Biochemist: The target is a GCN5-related N-acetyltransferase from Aquitalea: MTIIIRPANYQDVPALTALTEEMGYPSDSQALSERLTMLLGSPDLHQLWVAEIEGEVAGWLHAFWRPLLESPAAVEIGGLAVGLRWRRRGAGRALVHVAERWARTKGATTVTLRAAIHRDEAPDFYQHQGYQLSPGQKTFRKQLGDTH

The starting nanobody, numbered sequentially along its chain, is: QVQLVESGGGLVQAGDSLRLSCAASGRTFSRYAMGWFRQALGKEREFVAVITPSGGRTYYTDSVKGRFTISRDNAKNTVYLQMNSLKPEDTAVYYCARHRLNIVIVDGGPGEYDYWGQGTQVTVSS

This is the structural model for those sequences.
Amino acid sequence: MTIIIRPANYQDVPALTALTEEMGYPSDSQALSERLTMLLGSPDLHQLWVAEIEGEVAGWLHAFWRPLLESPAAVEIGGLAVGLRWRRRGAGRALVHVAERWARTKGATTVTLRAAIHRDEAPDFYQHQGYQLSPGQKTFRKQLGDTH
Amino acid sequence: QVQLVESGGGLVQAGDSLRLSCAASGRTFSRYAMGWFRQALGKEREFVAVITPSGGRTYYTDSVKGRFTISRDNAKNTVYLQMNSLKPEDTAVYYCARHRLNIVIVDGGPGEYDYWGQGTQVTVSS
């Protein structure tokens, strides 16, 4: 069984929608298509790869370039999904490997990600690939758009 | 233990065609994806094409799509690159390479390949 890692394209929207919904982010395909268009329009800043197994899209990974004023620039994994029927076949590891290669081409010294605290499998998956758990951070959010 | 030997390079004029061959030694050829890279004078090796172990899927860098065709014959342990409508920009040493097992990274860098041929020169005059 061969895993193929390639850039995502517009024909992937139905599969990407299904995989993203399966991971708990329901969205219609039109909304996802608009977000995909924004990502593909900025390839120096964003990369989106898919994993194919047996001609089907089995997973995806989004990575983005994150320059910072106060520290060296890094690449961040923004999202990773592998379909439930494709788990434990190496697709996730292959996607992460490609993101790390892209990070090296950008000159980044680190690849980072944030995992939700309640995701039990994520720490083991990344730690087996050499990722180290870093100190926790607090997240603050503010809704914008109301004017009075 | 695996040896890859390219042949079929040469000097041609713009618009001509060439077919490169890569003969692989060993008994495991059909288990591996195979790729072609090229290196122009003063530049880094760049990905040209890759073909899956079965030959069922092929991928190309944008600058050669529609002009180049990668193929393989697993009975003869050989991978081919048919190059049509050649341009001076195609001038390079062309390398055959074996992709690492079980994963095919489209447009992957040289580090995804574990064995390389010595290369064959293709020169396209204007």

Structural biologist: All structures and binding outcomes here are computed, not measured.

Biochemist: Is R57T+N102E predicted to be neutral for binding?

Structural biologist: No, it's highly detrimental. Binder Arg57, in CDR2, normally lies against target Ile4 and forms a salt bridge with Glu52, while Asn102, in CDR3, makes a backbone hydrogen bond to target Ile3. The mutant has no reliable docked position. Losing the salt bridge may matter, but the changes can't be separated.

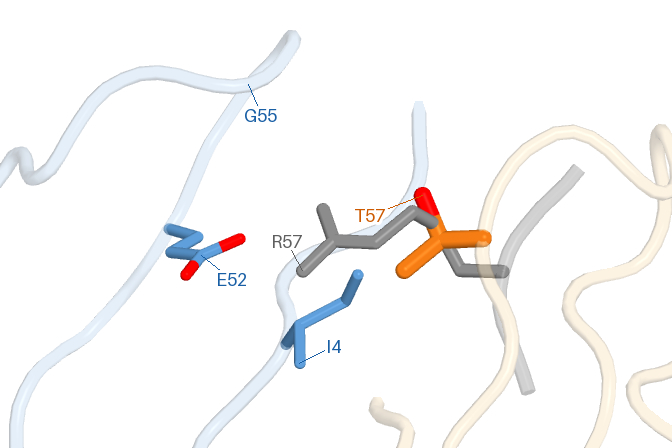
R57T near target Ile4, Glu52 and Gly55, with the old side chain gray, the new orange and target residues blue. Dashes in these pictures mark polar contacts in a single prediction; the text counts only contacts that most of the models share.

Biochemist: Would the modelled binding be better or worse after D107Y+E112H?

Structural biologist: Much worse, with no dependable pose. In the starting CDR3, Asp107 grazes the target's helical Arg101, while Glu112 forms a salt bridge with it and hydrogen-bonds to target His97. Removing both acids probably leaves CDR3 poorly matched to that positive charge.

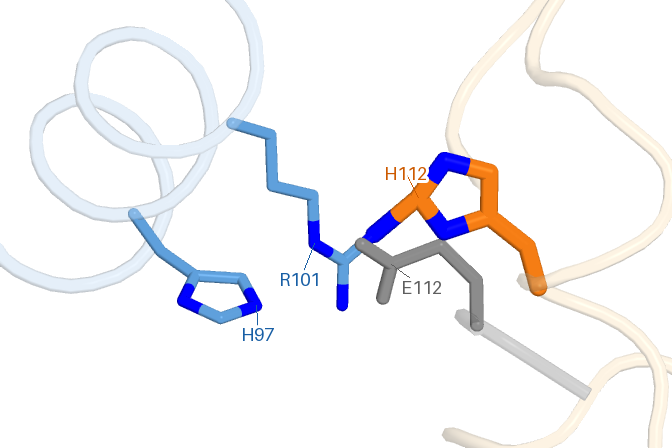
E112H beside target His97 and Arg101.

Biochemist: Is I103V+I105Y predicted to outperform the starting design?

Structural biologist: Yes, and it becomes the best design so far. In CDR3, Val103 keeps the contact with target Ala94 and adds Ile3. Tyr105 keeps target Ile5 and Val98 and adds Ala94 and His97. Binder Asp107 also meets target Pro7. A small residue near a broad ring may fit better between the target's strand and helix.

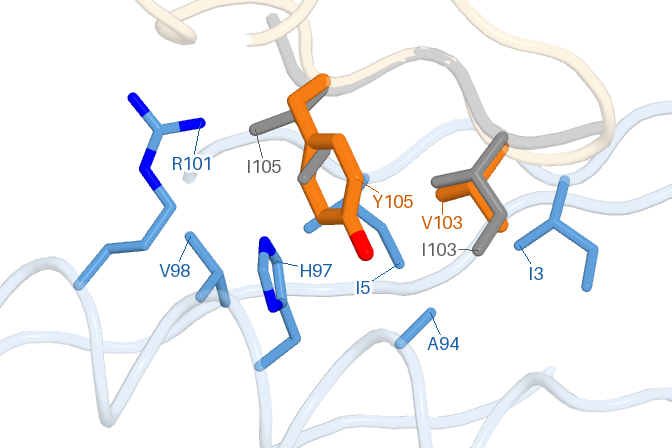
I103V+I105Y among target Ile3, Ile5, Ala94, His97, Val98 and Arg101.

Biochemist: What does V103F+Y105F+V106I do to predicted binding?

Structural biologist: It weakens it. Binder Phe103 spreads onto target Ile5, His97 and Val98, while Phe105 gives up Ala94 and His97 and reaches Trp49. Binder Ile106 adds target Ile4, but Arg57 leaves it, and Asn102 loses its backbone bond. The rings may be competing for space.

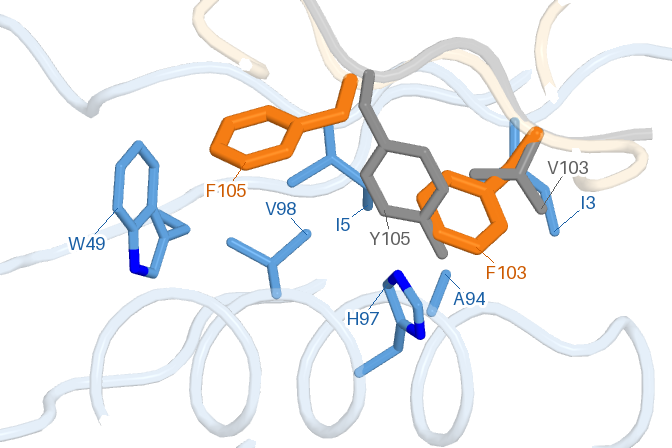
V103F+Y105F among target Ile3, Ile5, Trp49, Ala94, His97 and Val98.

Biochemist: Does P53L+N102K+E112D show enhanced predicted affinity?

Structural biologist: No, it's greatly diminished. CDR2 position 53 only brushes target Thr2 either way. Binder Lys102 lacks the backbone bond to Ile3, and the shorter Asp112 keeps the Arg101 salt bridge but loses the His97 hydrogen bond and its packing on Arg101. Any of these losses could contribute.

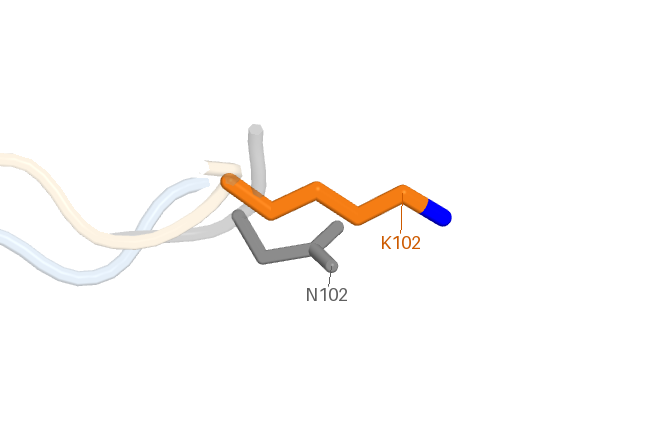
N102K, with no target residue close enough to draw.

Biochemist: Is V104W a neutral change in the predictions?

Structural biologist: No, it's very damaging, and no convincing complex forms. Binder Val104 hydrogen-bonds through its backbone to target Ile3 and Ile5, pairing like a sheet strand. Valine favors that extended shape, and tryptophan plausibly disrupts the fit.

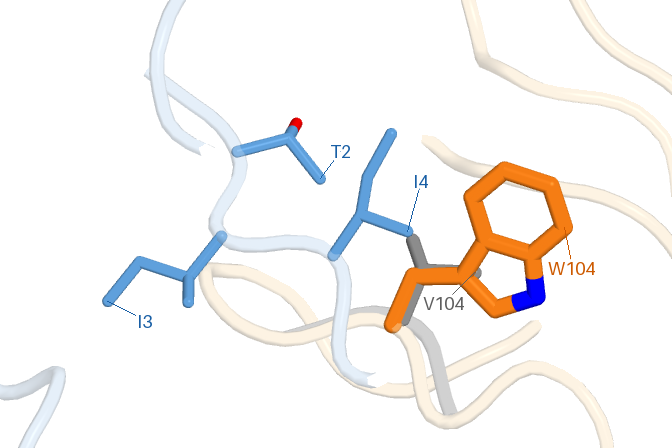
V104W beside target Thr2, Ile3 and Ile4.

Biochemist: Should we expect better or worse binding after E112A?

Structural biologist: Worse. Alanine scarcely reaches target Arg101 and can supply neither the salt bridge nor the hydrogen bond to His97. This single change suggests the binder's glutamate helps anchor CDR3 to the helix.

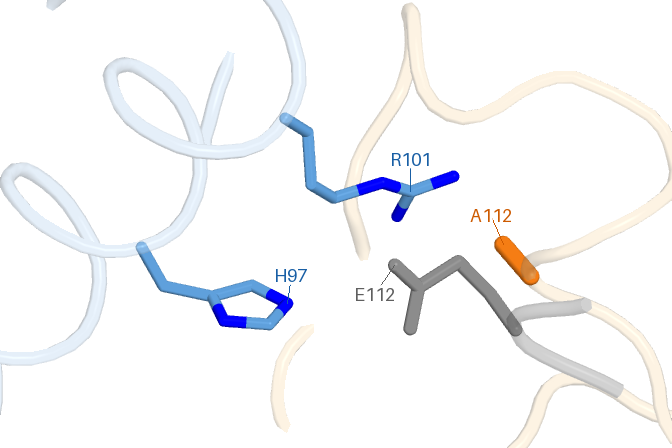
E112A near target His97 and Arg101.

Biochemist: Does Y59D+V104I+G108D outperform the best design so far in the models?

Structural biologist: No, it underperforms badly, without a trustworthy pose. It replaces the CDR2 ring resting on target Ile4 with a charge, enlarges binder Val104, and removes a flexible CDR3 glycine at the edge of target Arg101. Which hurts most is unclear.

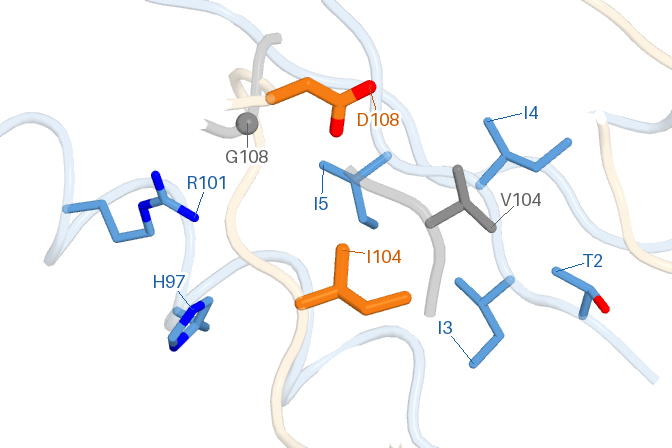
V104I+G108D laid onto the earlier design's pose, near target Thr2, Ile3, Ile4, Ile5, His97 and Arg101.

Biochemist: What is R57K+V103I+V106I expected to do to binding?

Structural biologist: Weaken it. Binder Lys57 keeps the Glu52 salt bridge but loses the packing on target Ile4. Binder Ile103 touches the same residues as valine, and Ile106 adds target Ile4 and Ile5. That extra hydrophobic contact apparently doesn't compensate.

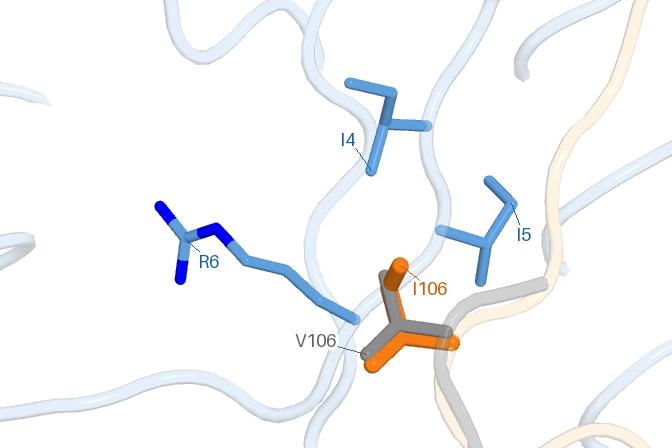
V106I against target Ile4, Ile5 and Arg6.

Biochemist: Is predicted affinity enhanced with Y59F+V103I+V104Y?

Structural biologist: No, it's sharply diminished, and the docking becomes uncertain. The binder loses a hydroxyl near target Ile4, gains bulk near Ala94, and puts a ring in its paired strand. Given V104W, I suspect Tyr104, though it isn't isolated.

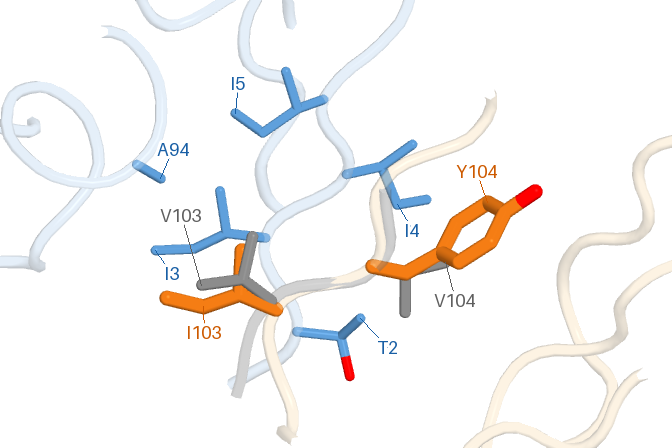
V103I+V104Y near target Thr2, Ile3, Ile4, Ile5 and Ala94.

Biochemist: Is G55D+V103F+V106I neutral for computed binding?

Structural biologist: No, it's detrimental. CDR2 position 55, previously without a steady partner, reaches target Met1, and binder Ile106 adds Ile4. Phe103 again spreads across target Ile5 and His97, while binder Tyr105 loses Ala94, Arg57 loses Ile4, and Asn102 loses its backbone bond. Crowding is again plausible.

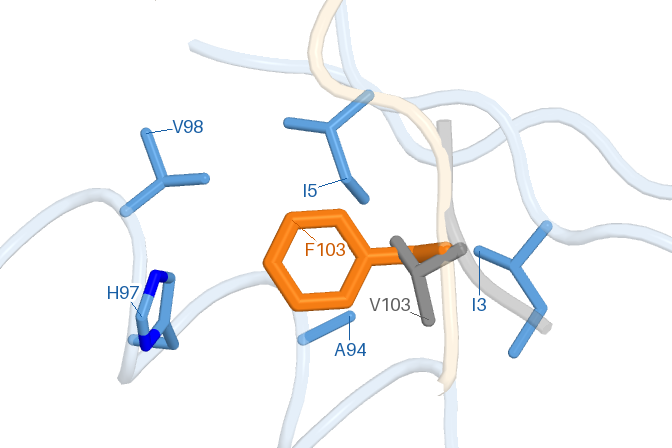
V103F among target Ile3, Ile5, Ala94, His97 and Val98.

Biochemist: Would Y59F make predicted binding better or worse?

Structural biologist: Better, so it's carried forward. Either ring rests on target Ile4, so the contacts don't explain the gain. Perhaps that hydrophobic spot suits a ring without a hydroxyl. It also suggests Y59F wasn't the problem in Y59F+V103I+V104Y.

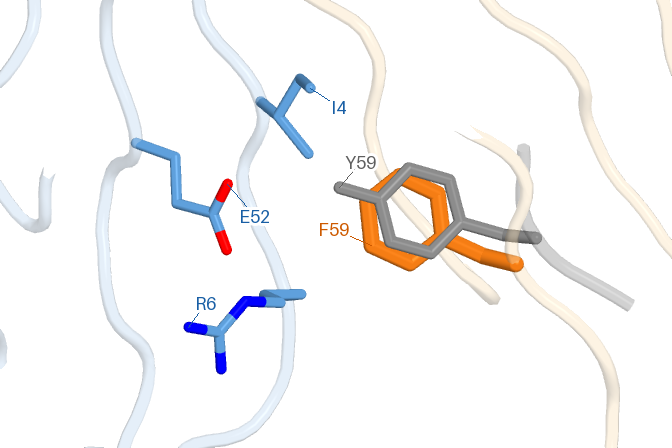
Y59F near target Ile4, Arg6 and Glu52.

Biochemist: Is R57L expected to outperform the best design so far?

Structural biologist: No, it underperforms. Leucine removes a positive charge near target Arg6, but forfeits the Glu52 salt bridge and hardly touches Ile4. Arginine seems to offer both charge and packing, outweighing any repulsion.

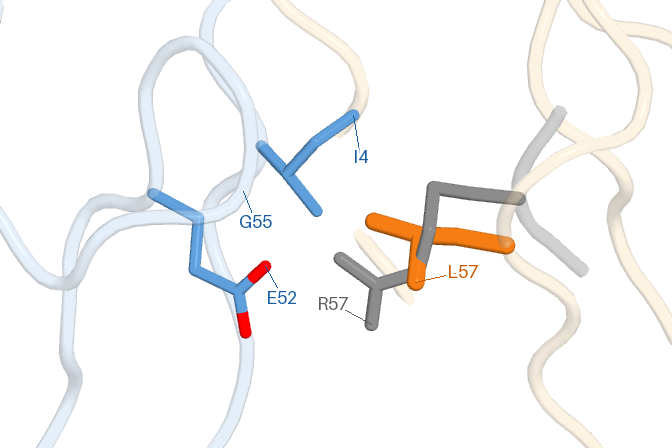
R57L near target Ile4, Glu52 and Gly55.

Biochemist: What does Y105Q do to binding in the models?

Structural biologist: It weakens it. Tyrosine spans target Ile5, Ala94, His97 and Val98, whereas glutamine keeps only Val98. Binder Val103 also loses Ile3, and Glu112 its bond to His97. A flexible polar side chain probably fills this largely hydrophobic patch poorly.

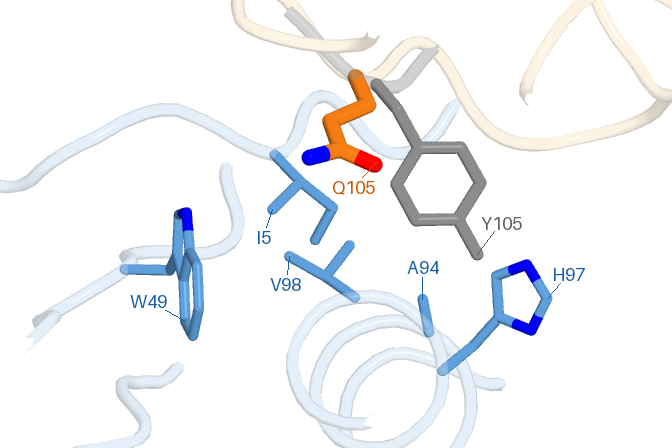
Y105Q among target Ile5, Trp49, Ala94, His97 and Val98.

Biochemist: Does Y105F+G109S+G111V show enhanced computed affinity?

Structural biologist: Yes, and all three changes are kept. Binder Phe105 preserves tyrosine's contacts. In CDR3, Ser109 hydrogen-bonds to and packs against target Arg101, which glycine only skimmed, while Val111 stays peripheral. Binder Asp107 gains a salt bridge to Arg101 too. Surrounding that arginine may explain the gain, but no single change earns the credit.

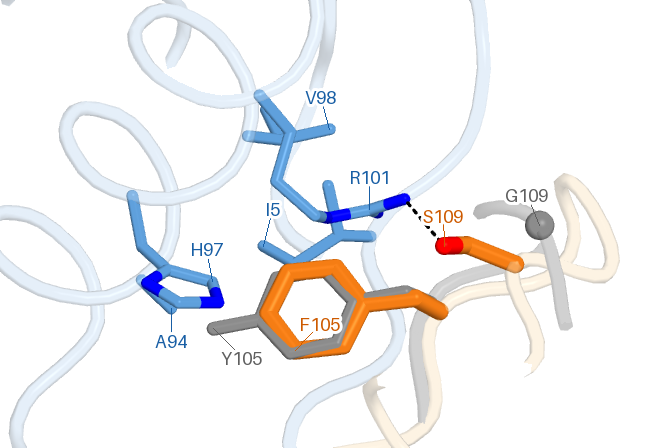
Y105F+G109S near target Ile5, Ala94, His97, Val98 and Arg101.

Biochemist: Is D107W predicted to be neutral?

Structural biologist: No, it's severely detrimental, leaving no credible pose. Binder Asp107 pairs with target Arg101, and tryptophan removes that charge while adding bulk. Either could be responsible.

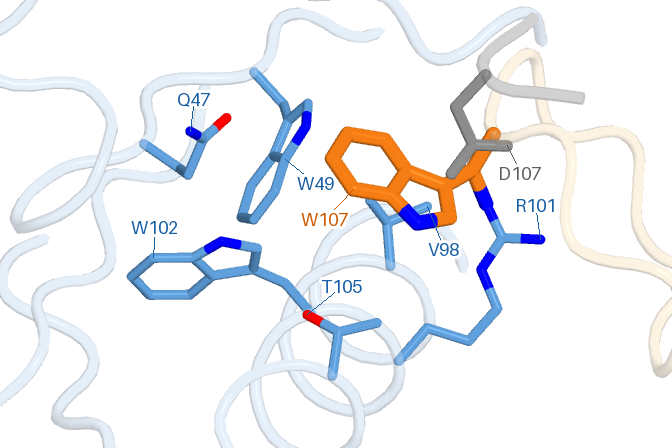
D107W near target Gln47, Trp49, Val98, Arg101, Trp102 and Thr105.

Biochemist: Is binding expected to be better or worse after V103H+V104W+D107E?

Structural biologist: Far worse, with no settled placement. The binder gets a polar ring where valine met target Ile3 and Ala94, a longer acid facing Arg101, and a tryptophan in its paired strand. V104W was damaging alone, so the others are hard to judge.

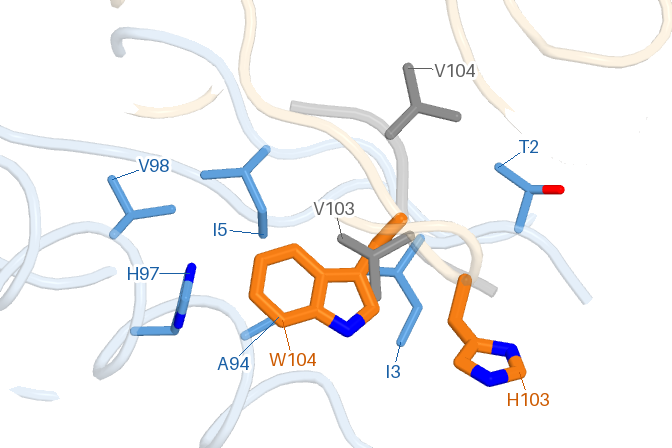
V103H+V104W near target Thr2, Ile3, Ile5, Ala94, His97 and Val98.

Biochemist: Which design comes out best overall?

Structural biologist: The one carrying Y59F+I103V+I105F+G109S+G111V, with a confidently modelled interface and far better predicted binding than the start: QVQLVESGGGLVQAGDSLRLSCAASGRTFSRYAMGWFRQALGKEREFVAVITPSGGRTFYTDSVKGRFTISRDNAKNTVYLQMNSLKPEDTAVYYCARHRLNVVFVDGSPVEYDYWGQGTQVTVSS

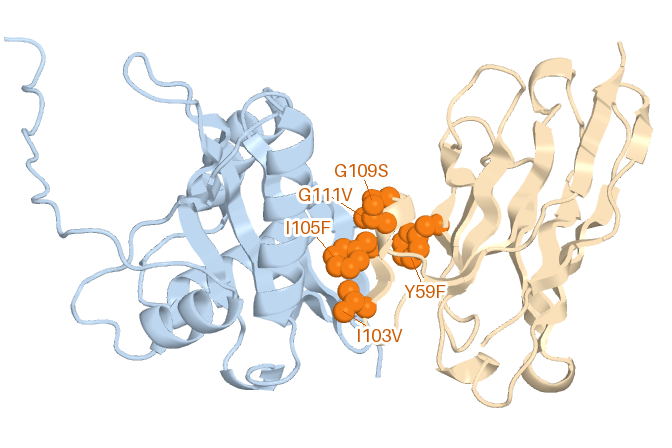
The final complex, with the target pale blue, the binder pale orange and side chains that differ from the start as orange spheres.

Biochemist: What does this target want from a binder?

Structural biologist: The predictions favor a CDR3 strand whose Asn102, Val104 and Val106 pair through their backbones with target Ile3 and Ile5. A small hydrophobic residue at binder position 103 and an aromatic at 105 fill the space between that target strand and the helix bearing Ala94, His97 and Val98. Binder Asp107, Ser109 and Glu112 give target Arg101 acidic and hydrogen-bonding partners. In CDR2, Phe59 and Arg57 cover target Ile4, with the arginine also pairing with Glu52.

They disfavor enlarging binder Val104, putting glutamine at 105, or removing the charges at 57, 107 and 112. Rings at 103 and isoleucine at 106 also fare poorly, though both appear only alongside other changes.